# Side-chain replacements in a minibinder against a polymerase beta nucleotidyltransferase domain

The starting design is an 84-residue helical minibinder that rests its first and fourth helices against the target, a polymerase beta nucleotidyltransferase domain-containing protein from Desulfuromonadia. All structures and outcomes described here come from computation, and none has been measured in the laboratory.

Target sequence: MIDISPKHLEEVRKILRQQLPHALIWAFGSRVTAKASEGSDLDLVVHSPDDEALPLGRAREAFRDSNLPFTVELLDWATIPEHFRHEILKNYVVIFPSEIPENLAG

Starting design: PAEQIESLIKKFRLSPEERRTMERLARKFREDPESITVEDVERALRVLARLKAEHEREGKENMALYVGSLMEVLAGAKEEVASR

Co-folded model of the target and the binder:
Amino acid sequence: MIDISPKHLEEVRKILRQQLPHALIWAFGSRVTAKASEGSDLDLVVHSPDDEALPLGRAREAFRDSNLPFTVELLDWATIPEHFRHEILKNYVVIFPSEIPENLAG
Amino acid sequence: PAEQIESLIKKFRLSPEERRTMERLARKFREDPESITVEDVERALRVLARLKAEHEREGKENMALYVGSLMEVLAGAKEEVASR
């Protein structure tokens, strides 16, 4: 479903667990639509519980400091304009928490 | 749209002047929306246009679309301000 090696996906989830443990996180973009190359960004949107503003800056920093071979982009679902939310809804995959079935997150 | 502007400011690297432009508009939306002028919104739209073009040149299509979606929101706000 998502075009990322299991090793890199586990590293992404490790960082998310450390930095955004209570968030629901969707991947969208080329890694979900089968259009990714090895260097393509991983585009993520973060759903905070109760619209609580988690500091995405620290999560962004952790991803920059990682050994991942691609950039991880983090967006806050609460502040995405409606038109762009509709684009994300067309194709996304739940990647965190890892135990939530994909069809129940959306 | 103050929260949408603020979220964008936190995500992208802006020059000091660009940051002041975006922060001023966000503050007006929160605290004194009747003081917003067409020029306030046009200055912010120019910052967003630069960001969008930069991401397009880098092949970051989804980030360019994200920036463009906020530009659409501000274009609507500009029309509302102009109609006062």

Binder helix 4 supplies most of the interface. Its Tyr66 lies against target Leu75, Ile80, Pro81 and Phe84, while Ser69, Leu70 and Val73 gather around Pro81 and Glu72 hydrogen-bonds to His83. From binder helix 1, Gln4 and Ser7 meet target Thr79, and Lys11 forms a salt bridge with Glu73. Each candidate is made from, and compared with, the best design so far, called the template.

(1) N62Y+S69R ranks far below the template. In binder helix 4, Asn62 touches target Phe28 and Ser69 touches Pro81; with both replaced, the binder can no longer be placed reliably. Tyrosine and arginine are much larger than the originals, so crowding is plausible, although either replacement could be responsible.

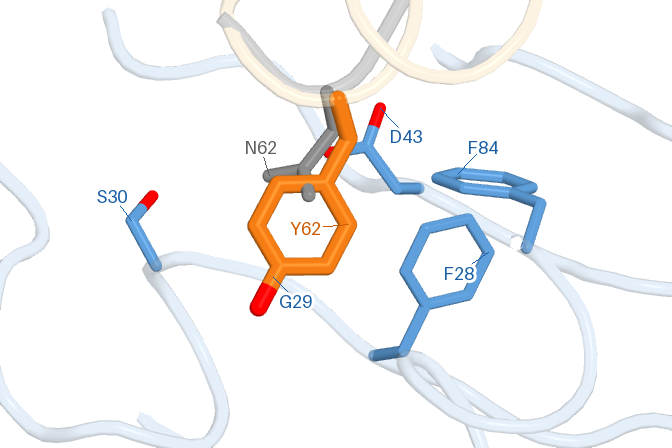
N62Y near target Phe28, Asp43 and Phe84, with the candidate overlaid on the template's pose (old side chain gray, new one orange, target residues blue). Throughout, dashed lines are the polar contacts of just the one model drawn; the text counts only contacts that most of the models share.

(2) With E72L, predicted affinity falls sharply. Binder Glu72, in helix 4, hydrogen-bonds to target His83, which a leucine side chain cannot do. The binder shifts, and Leu72 settles against target Val94 instead. This suggests that a polar partner for His83 suits the original pose better than added hydrophobic surface.

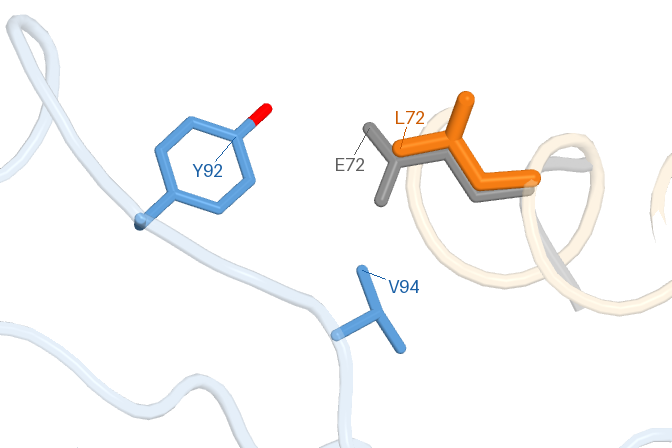
E72L with target Tyr92 and Val94, the template overlaid on the candidate's pose.

(3) L65V+E72M is predicted to bind much more weakly. Binder Leu65 in helix 4 originally leans on target Phe84, and Glu72 bonds to His83. The candidate adopts another pose, with Val65 against target Trp26 and Met72 against Tyr92 and Val94. Valine has less reach than leucine, and methionine lacks the carboxylate, so both replacements may loosen the hold on the target helix carrying His83 and Phe84.

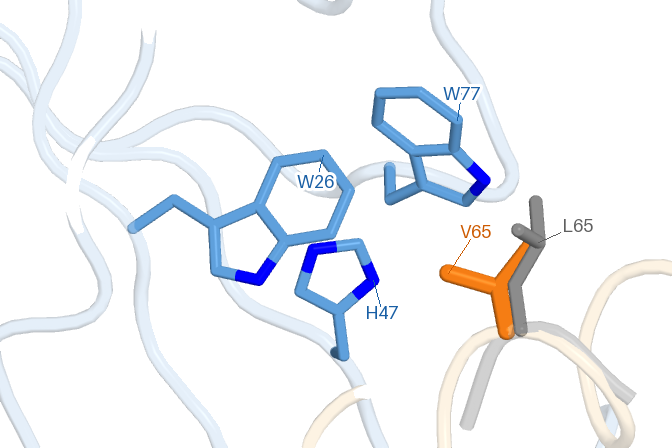
L65V with target Trp26, His47 and Trp77, the template overlaid on the candidate's pose.

(4) K60Q+V73Y ranks much lower. The binder's Lys60, in a loop, forms a salt bridge with target Asp41, and its Val73 in helix 4 touches Pro81. The candidate yields no dependable pose. Losing the positive charge and placing a large ring beside Pro81 are both possible causes, and this pair does not separate them.

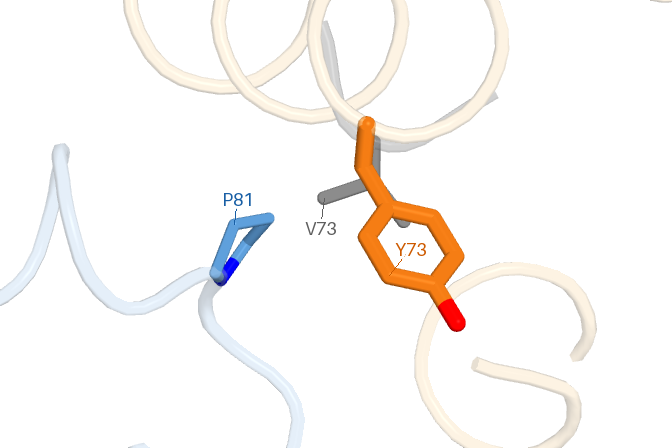
V73Y beside target Pro81, with the candidate overlaid on the template's pose.

(5) N62S ranks higher and becomes the template. Where binder Asn62 rests against target Phe28, the shorter Ser62 contacts Asp43, on a target strand, and hydrogen-bonds to it. A small hydroxyl is a good partner for a carboxylate, which probably accounts for the gain. The improvement comes even though binder Glu72 loses its hydrogen bond to His83, so that bond is not indispensable in itself.

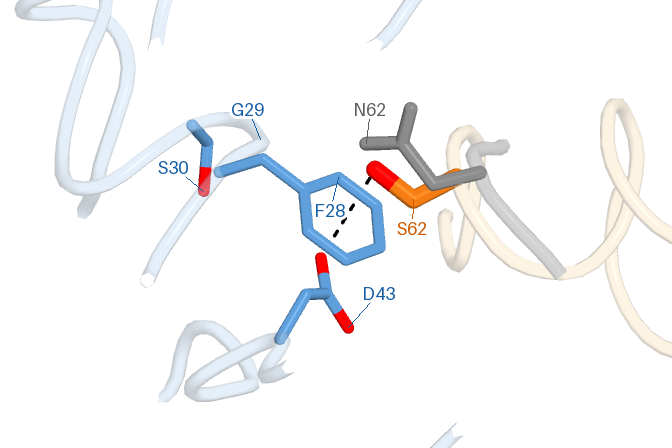
N62S among target Phe28, Gly29, Ser30 and Asp43.

(6) Predicted affinity rises with K10E+S69T, and both replacements join Ser62 in the template. In binder helix 1, Lys10 only grazes target Arg60; Glu10 makes similarly faint contact with Pro55, Leu56, Gly57 and Arg60, but with a charge that complements the arginine. In helix 4, Ser69 touches only Pro81, whereas Thr69, with its extra methyl group, also reaches His83 and Phe84. Binder Leu65 gains contact with target Glu87, and the Glu72 bond to His83 returns. Charge matching and snugger packing may both contribute, and neither replacement can be credited alone.

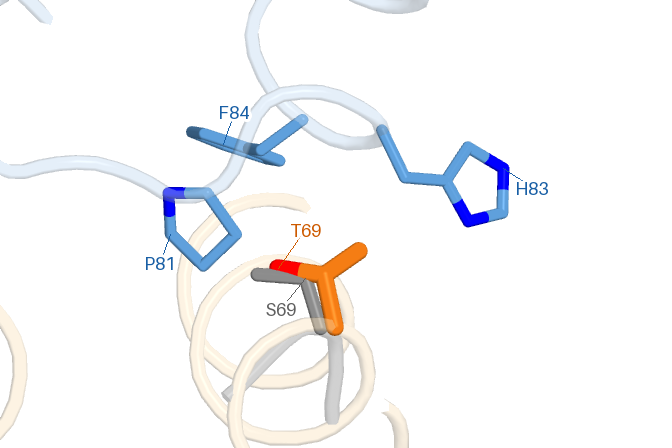
S69T with target Pro81, His83 and Phe84.

(7) Q4Y is predicted to bind far more weakly. Gln4, near the start of binder helix 1, touches target Pro81, and Tyr4 spreads across Thr79, Ile80 and Pro81. At the same time, binder Ser7 loses its packing against Thr79 and Leu70 loses Pro81. The ring seems to win its own contacts by displacing its neighbours from this target loop.

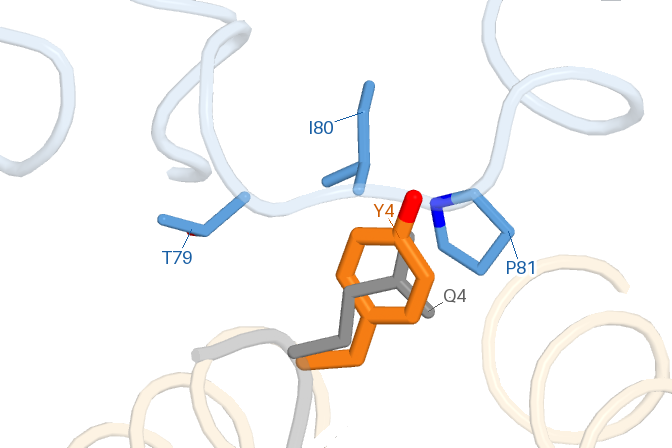
Q4Y with target Thr79, Ile80 and Pro81.

(8) K11E ranks lower than the template. Binder Lys11, in helix 1, lies against target Leu75 between opposite charges, bridging to Glu73 while sitting close to the like-charged Arg60. Glu11 keeps the Leu75 contact and reverses the arrangement, pairing with Arg60 and facing repulsion from Glu73. Elsewhere in the binder, Lys60 regains a salt bridge with Asp41, and Ser62 and Met63 touch Phe28, but Ser62 loses its hydrogen bond to Asp43. Glu73 appears to be the more valuable partner, although these secondary changes complicate the comparison.

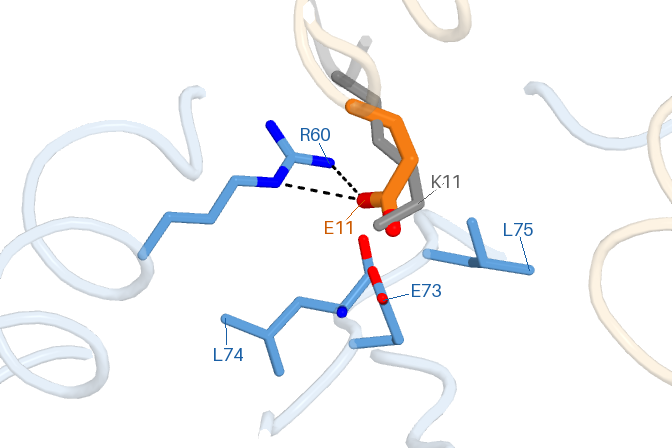
K11E with target Arg60, Glu73, Leu74 and Leu75.

(9) For R13H+T69L, predicted affinity drops steeply. Binder Arg13 sits in a loop without lasting target contact, while Thr69 fits against target Pro81, His83 and Phe84. No trustworthy pose emerges after the replacements. Leucine may be too large for the space that serine and threonine occupy, in keeping with the arginine in candidate 1, but neither larger residue is tested alone.

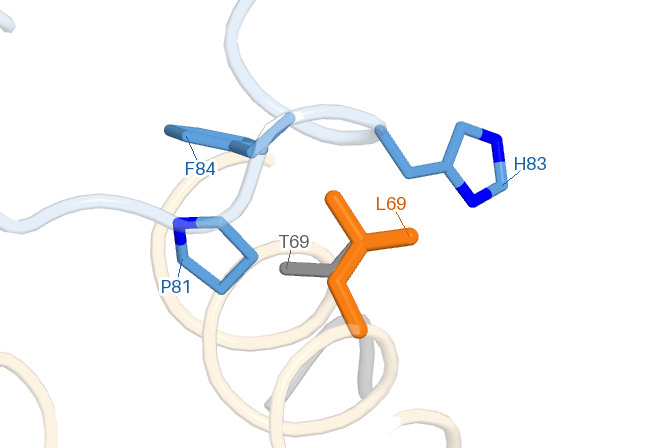
T69L with target Pro81, His83 and Phe84, the candidate overlaid on the template's pose.

(10) E10K+K60Q ranks far lower. In the template, binder Glu10 skims the target surface around Arg60, and binder Lys60 lies against Asp41. The candidate docks differently, and neither Lys10 nor Gln60 keeps a steady contact. Each replacement removes a charge that complements the nearby target. Since the starting design holds its pose with Lys10, that reversion alone is unlikely to explain the relocation.

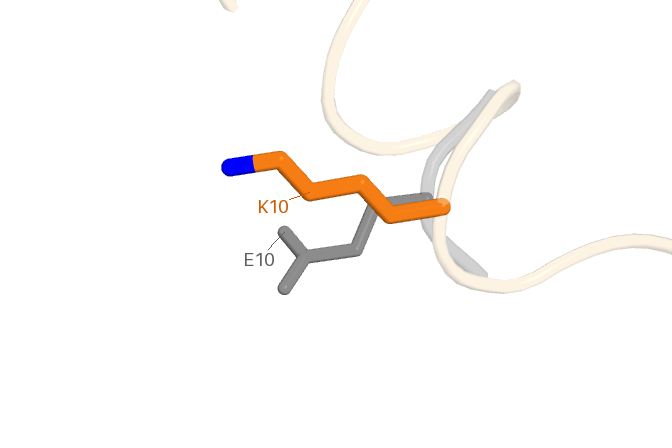
E10K, with the template overlaid on the candidate's pose and no target residue near enough to be drawn.

(11) E10R+L65V is predicted to bind much less tightly. The binder shifts: Arg10 loses the light contacts of Glu10, Val65 loses those of Leu65 with target Phe84 and Glu87, and Lys60 leaves Asp41. Arginine may be repelled by target Arg60, and valine is both shorter than leucine and less suited to a helix. Val65 accompanies a changed pose in candidate 3 as well, which casts suspicion on it without isolating it.

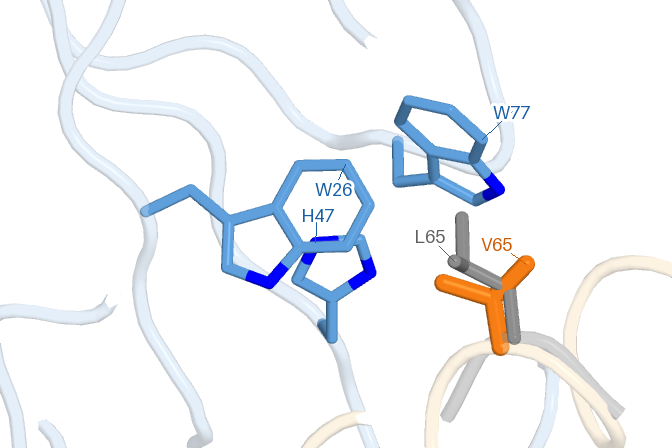
L65V with target Trp26, His47 and Trp77, the template overlaid on the candidate's pose.

(12) K60E+L70Y falls far down the ranking. Binder Lys60 contacts target Asp41 and Leu70, in helix 4, contacts Pro81, but the candidate's position is too uncertain to assign new contacts. Glutamate would bring a like charge to Asp41, and tyrosine could crowd Pro81. Either might account for the loss.

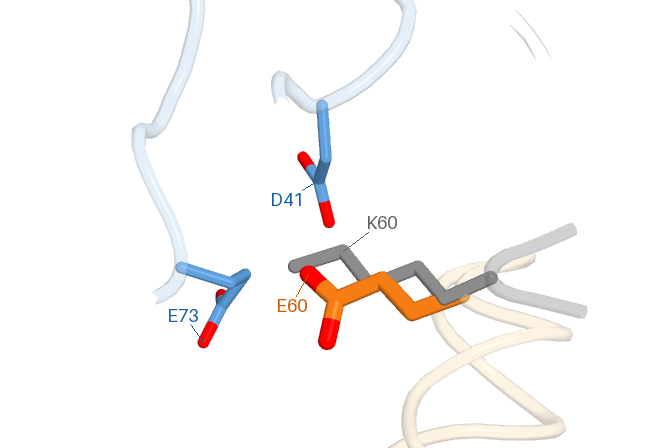
K60E with target Asp41 and Glu73.

(13) With K11H+Y66L, predicted affinity is much lower. Binder His11 touches and hydrogen-bonds to target Glu73, but lacks the salt bridge of Lys11 and its contacts with Arg60 and Leu75. Leu66 retains target Leu75, Ile80 and Phe84, yet misses Pro81, which Tyr66 reaches. Packing is also lost between binder Ser7 and Thr79, Lys60 and Asp41, and Met63 and Leu75. The shorter side chains appear to loosen the interface broadly, in unknown proportions.

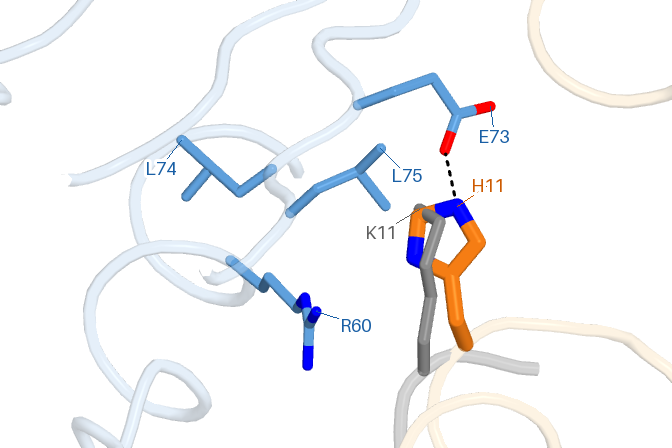
K11H with target Arg60, Glu73, Leu74 and Leu75.

(14) L70E ranks far below the template. Binder Leu70 sits against target Pro81, whereas Glu70 hardly reaches it, and a new contact between binder Lys11 and target Glu73 does not compensate. The proline ring offers a nonpolar surface, so the likely cost is lost hydrophobic packing, together with a carboxylate that has no partner there.

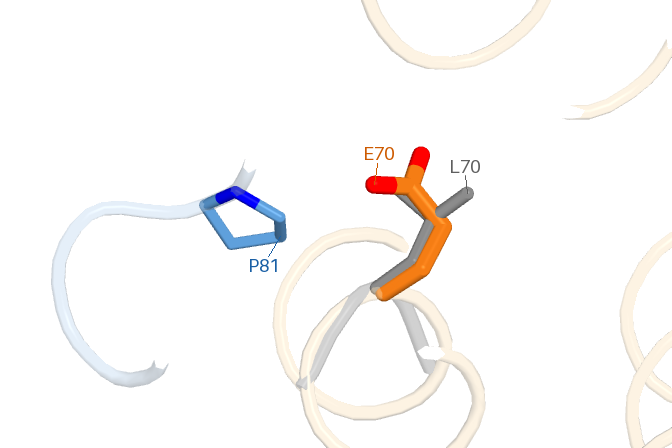
L70E beside target Pro81.

(15) K11W brings a large fall in predicted affinity. The contacts of binder Lys11 with target Arg60, Glu73 and Leu75 give way to a complex that cannot be modelled with confidence. Tryptophan cannot form the salt bridge, and its rigid rings may not fit between these residues. Together with the glutamate and histidine candidates, this points to a preference for a long, flexible, positive side chain.

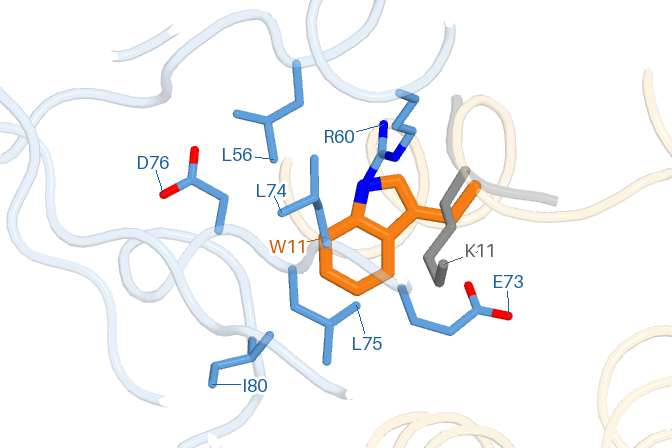
K11W near target Arg60, Glu73 and Leu75, with the candidate overlaid on the template's pose.

(16) Y66W+V73F is predicted to bind far more weakly. Binder Tyr66 covers target Leu75, Ile80, Pro81 and Phe84, with Val73 bordering Pro81, and enlarging both leaves no credible pose. Overfilling the site is a reasonable inference. Candidate 4 also combines an aromatic residue at position 73 with an uncertain pose, so the tryptophan need not be the cause.

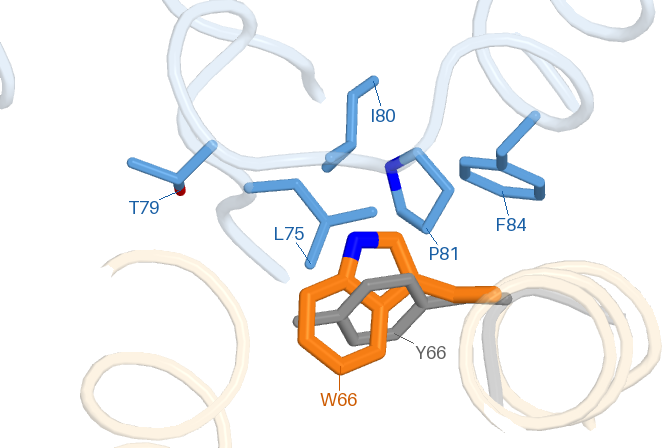
Y66W near target Leu75, Ile80, Pro81 and Phe84, with the candidate overlaid on the template's pose.

(17) S7G leaves the ranking essentially unchanged and is not carried forward. Ser7, in binder helix 1, touches and hydrogen-bonds to target Thr79, which Gly7 only brushes. Meanwhile, binder Glu10 gains a salt bridge with Arg60, and Lys11 packs against Glu73. Either the serine's hydrogen bond contributes little, or these gains offset its loss.

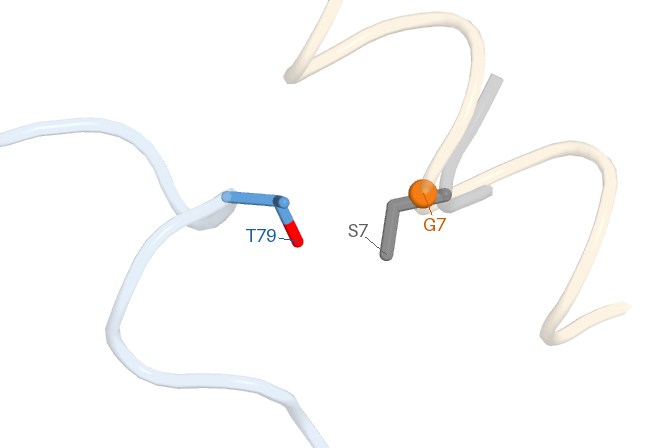
S7G beside target Thr79.

The best design overall is candidate 6, which carries K10E+N62S+S69T. It ranks far higher than the starting design, and its interface is predicted with confidence.

Final design: PAEQIESLIEKFRLSPEERRTMERLARKFREDPESITVEDVERALRVLARLKAEHEREGKESMALYVGTLMEVLAGAKEEVASR

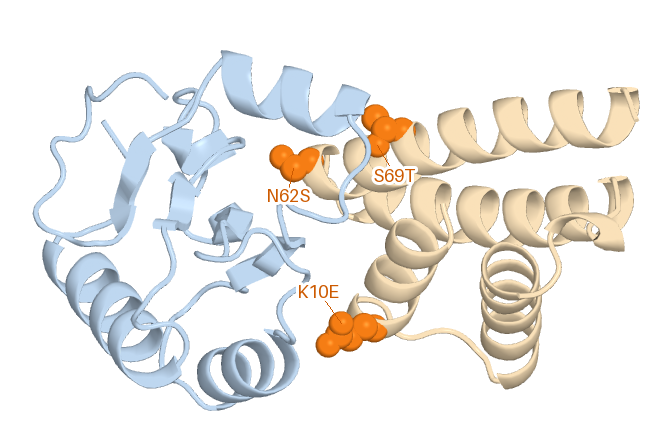
The whole final complex, with the target pale blue, the binder pale orange and the side chains that differ from the start as orange spheres.

Against this target, the predictions favor close, moderately sized packing over the surface formed by Leu75, Ile80, Pro81 and Phe84. Binder helix 4 provides it with an aromatic Tyr66 at the centre, aliphatic Met63, Leu65, Leu70 and Val73 around it, and a compact Thr69 against Pro81, His83 and Phe84. The evidence is most direct for a nonpolar residue at position 70, since the other preferences rest on paired replacements or, for Met63, on contacts alone.

Around this core, the predictions favor matched polar groups on the binder: a small hydroxyl at position 62 for target Asp43, a lysine at 11 for Glu73 and a glutamate at 72 for His83. With less certainty, they favor a negative charge at 10 near target Arg60 and a positive one at 60 near Asp41. Position 7 tolerates losing its side chain. They disfavor bulky rings at binder positions 4 and 11, a negative charge at 11 or 70 and a hydrophobic residue at 72, and probably also larger side chains at 69 and 73 or a shorter one at 65.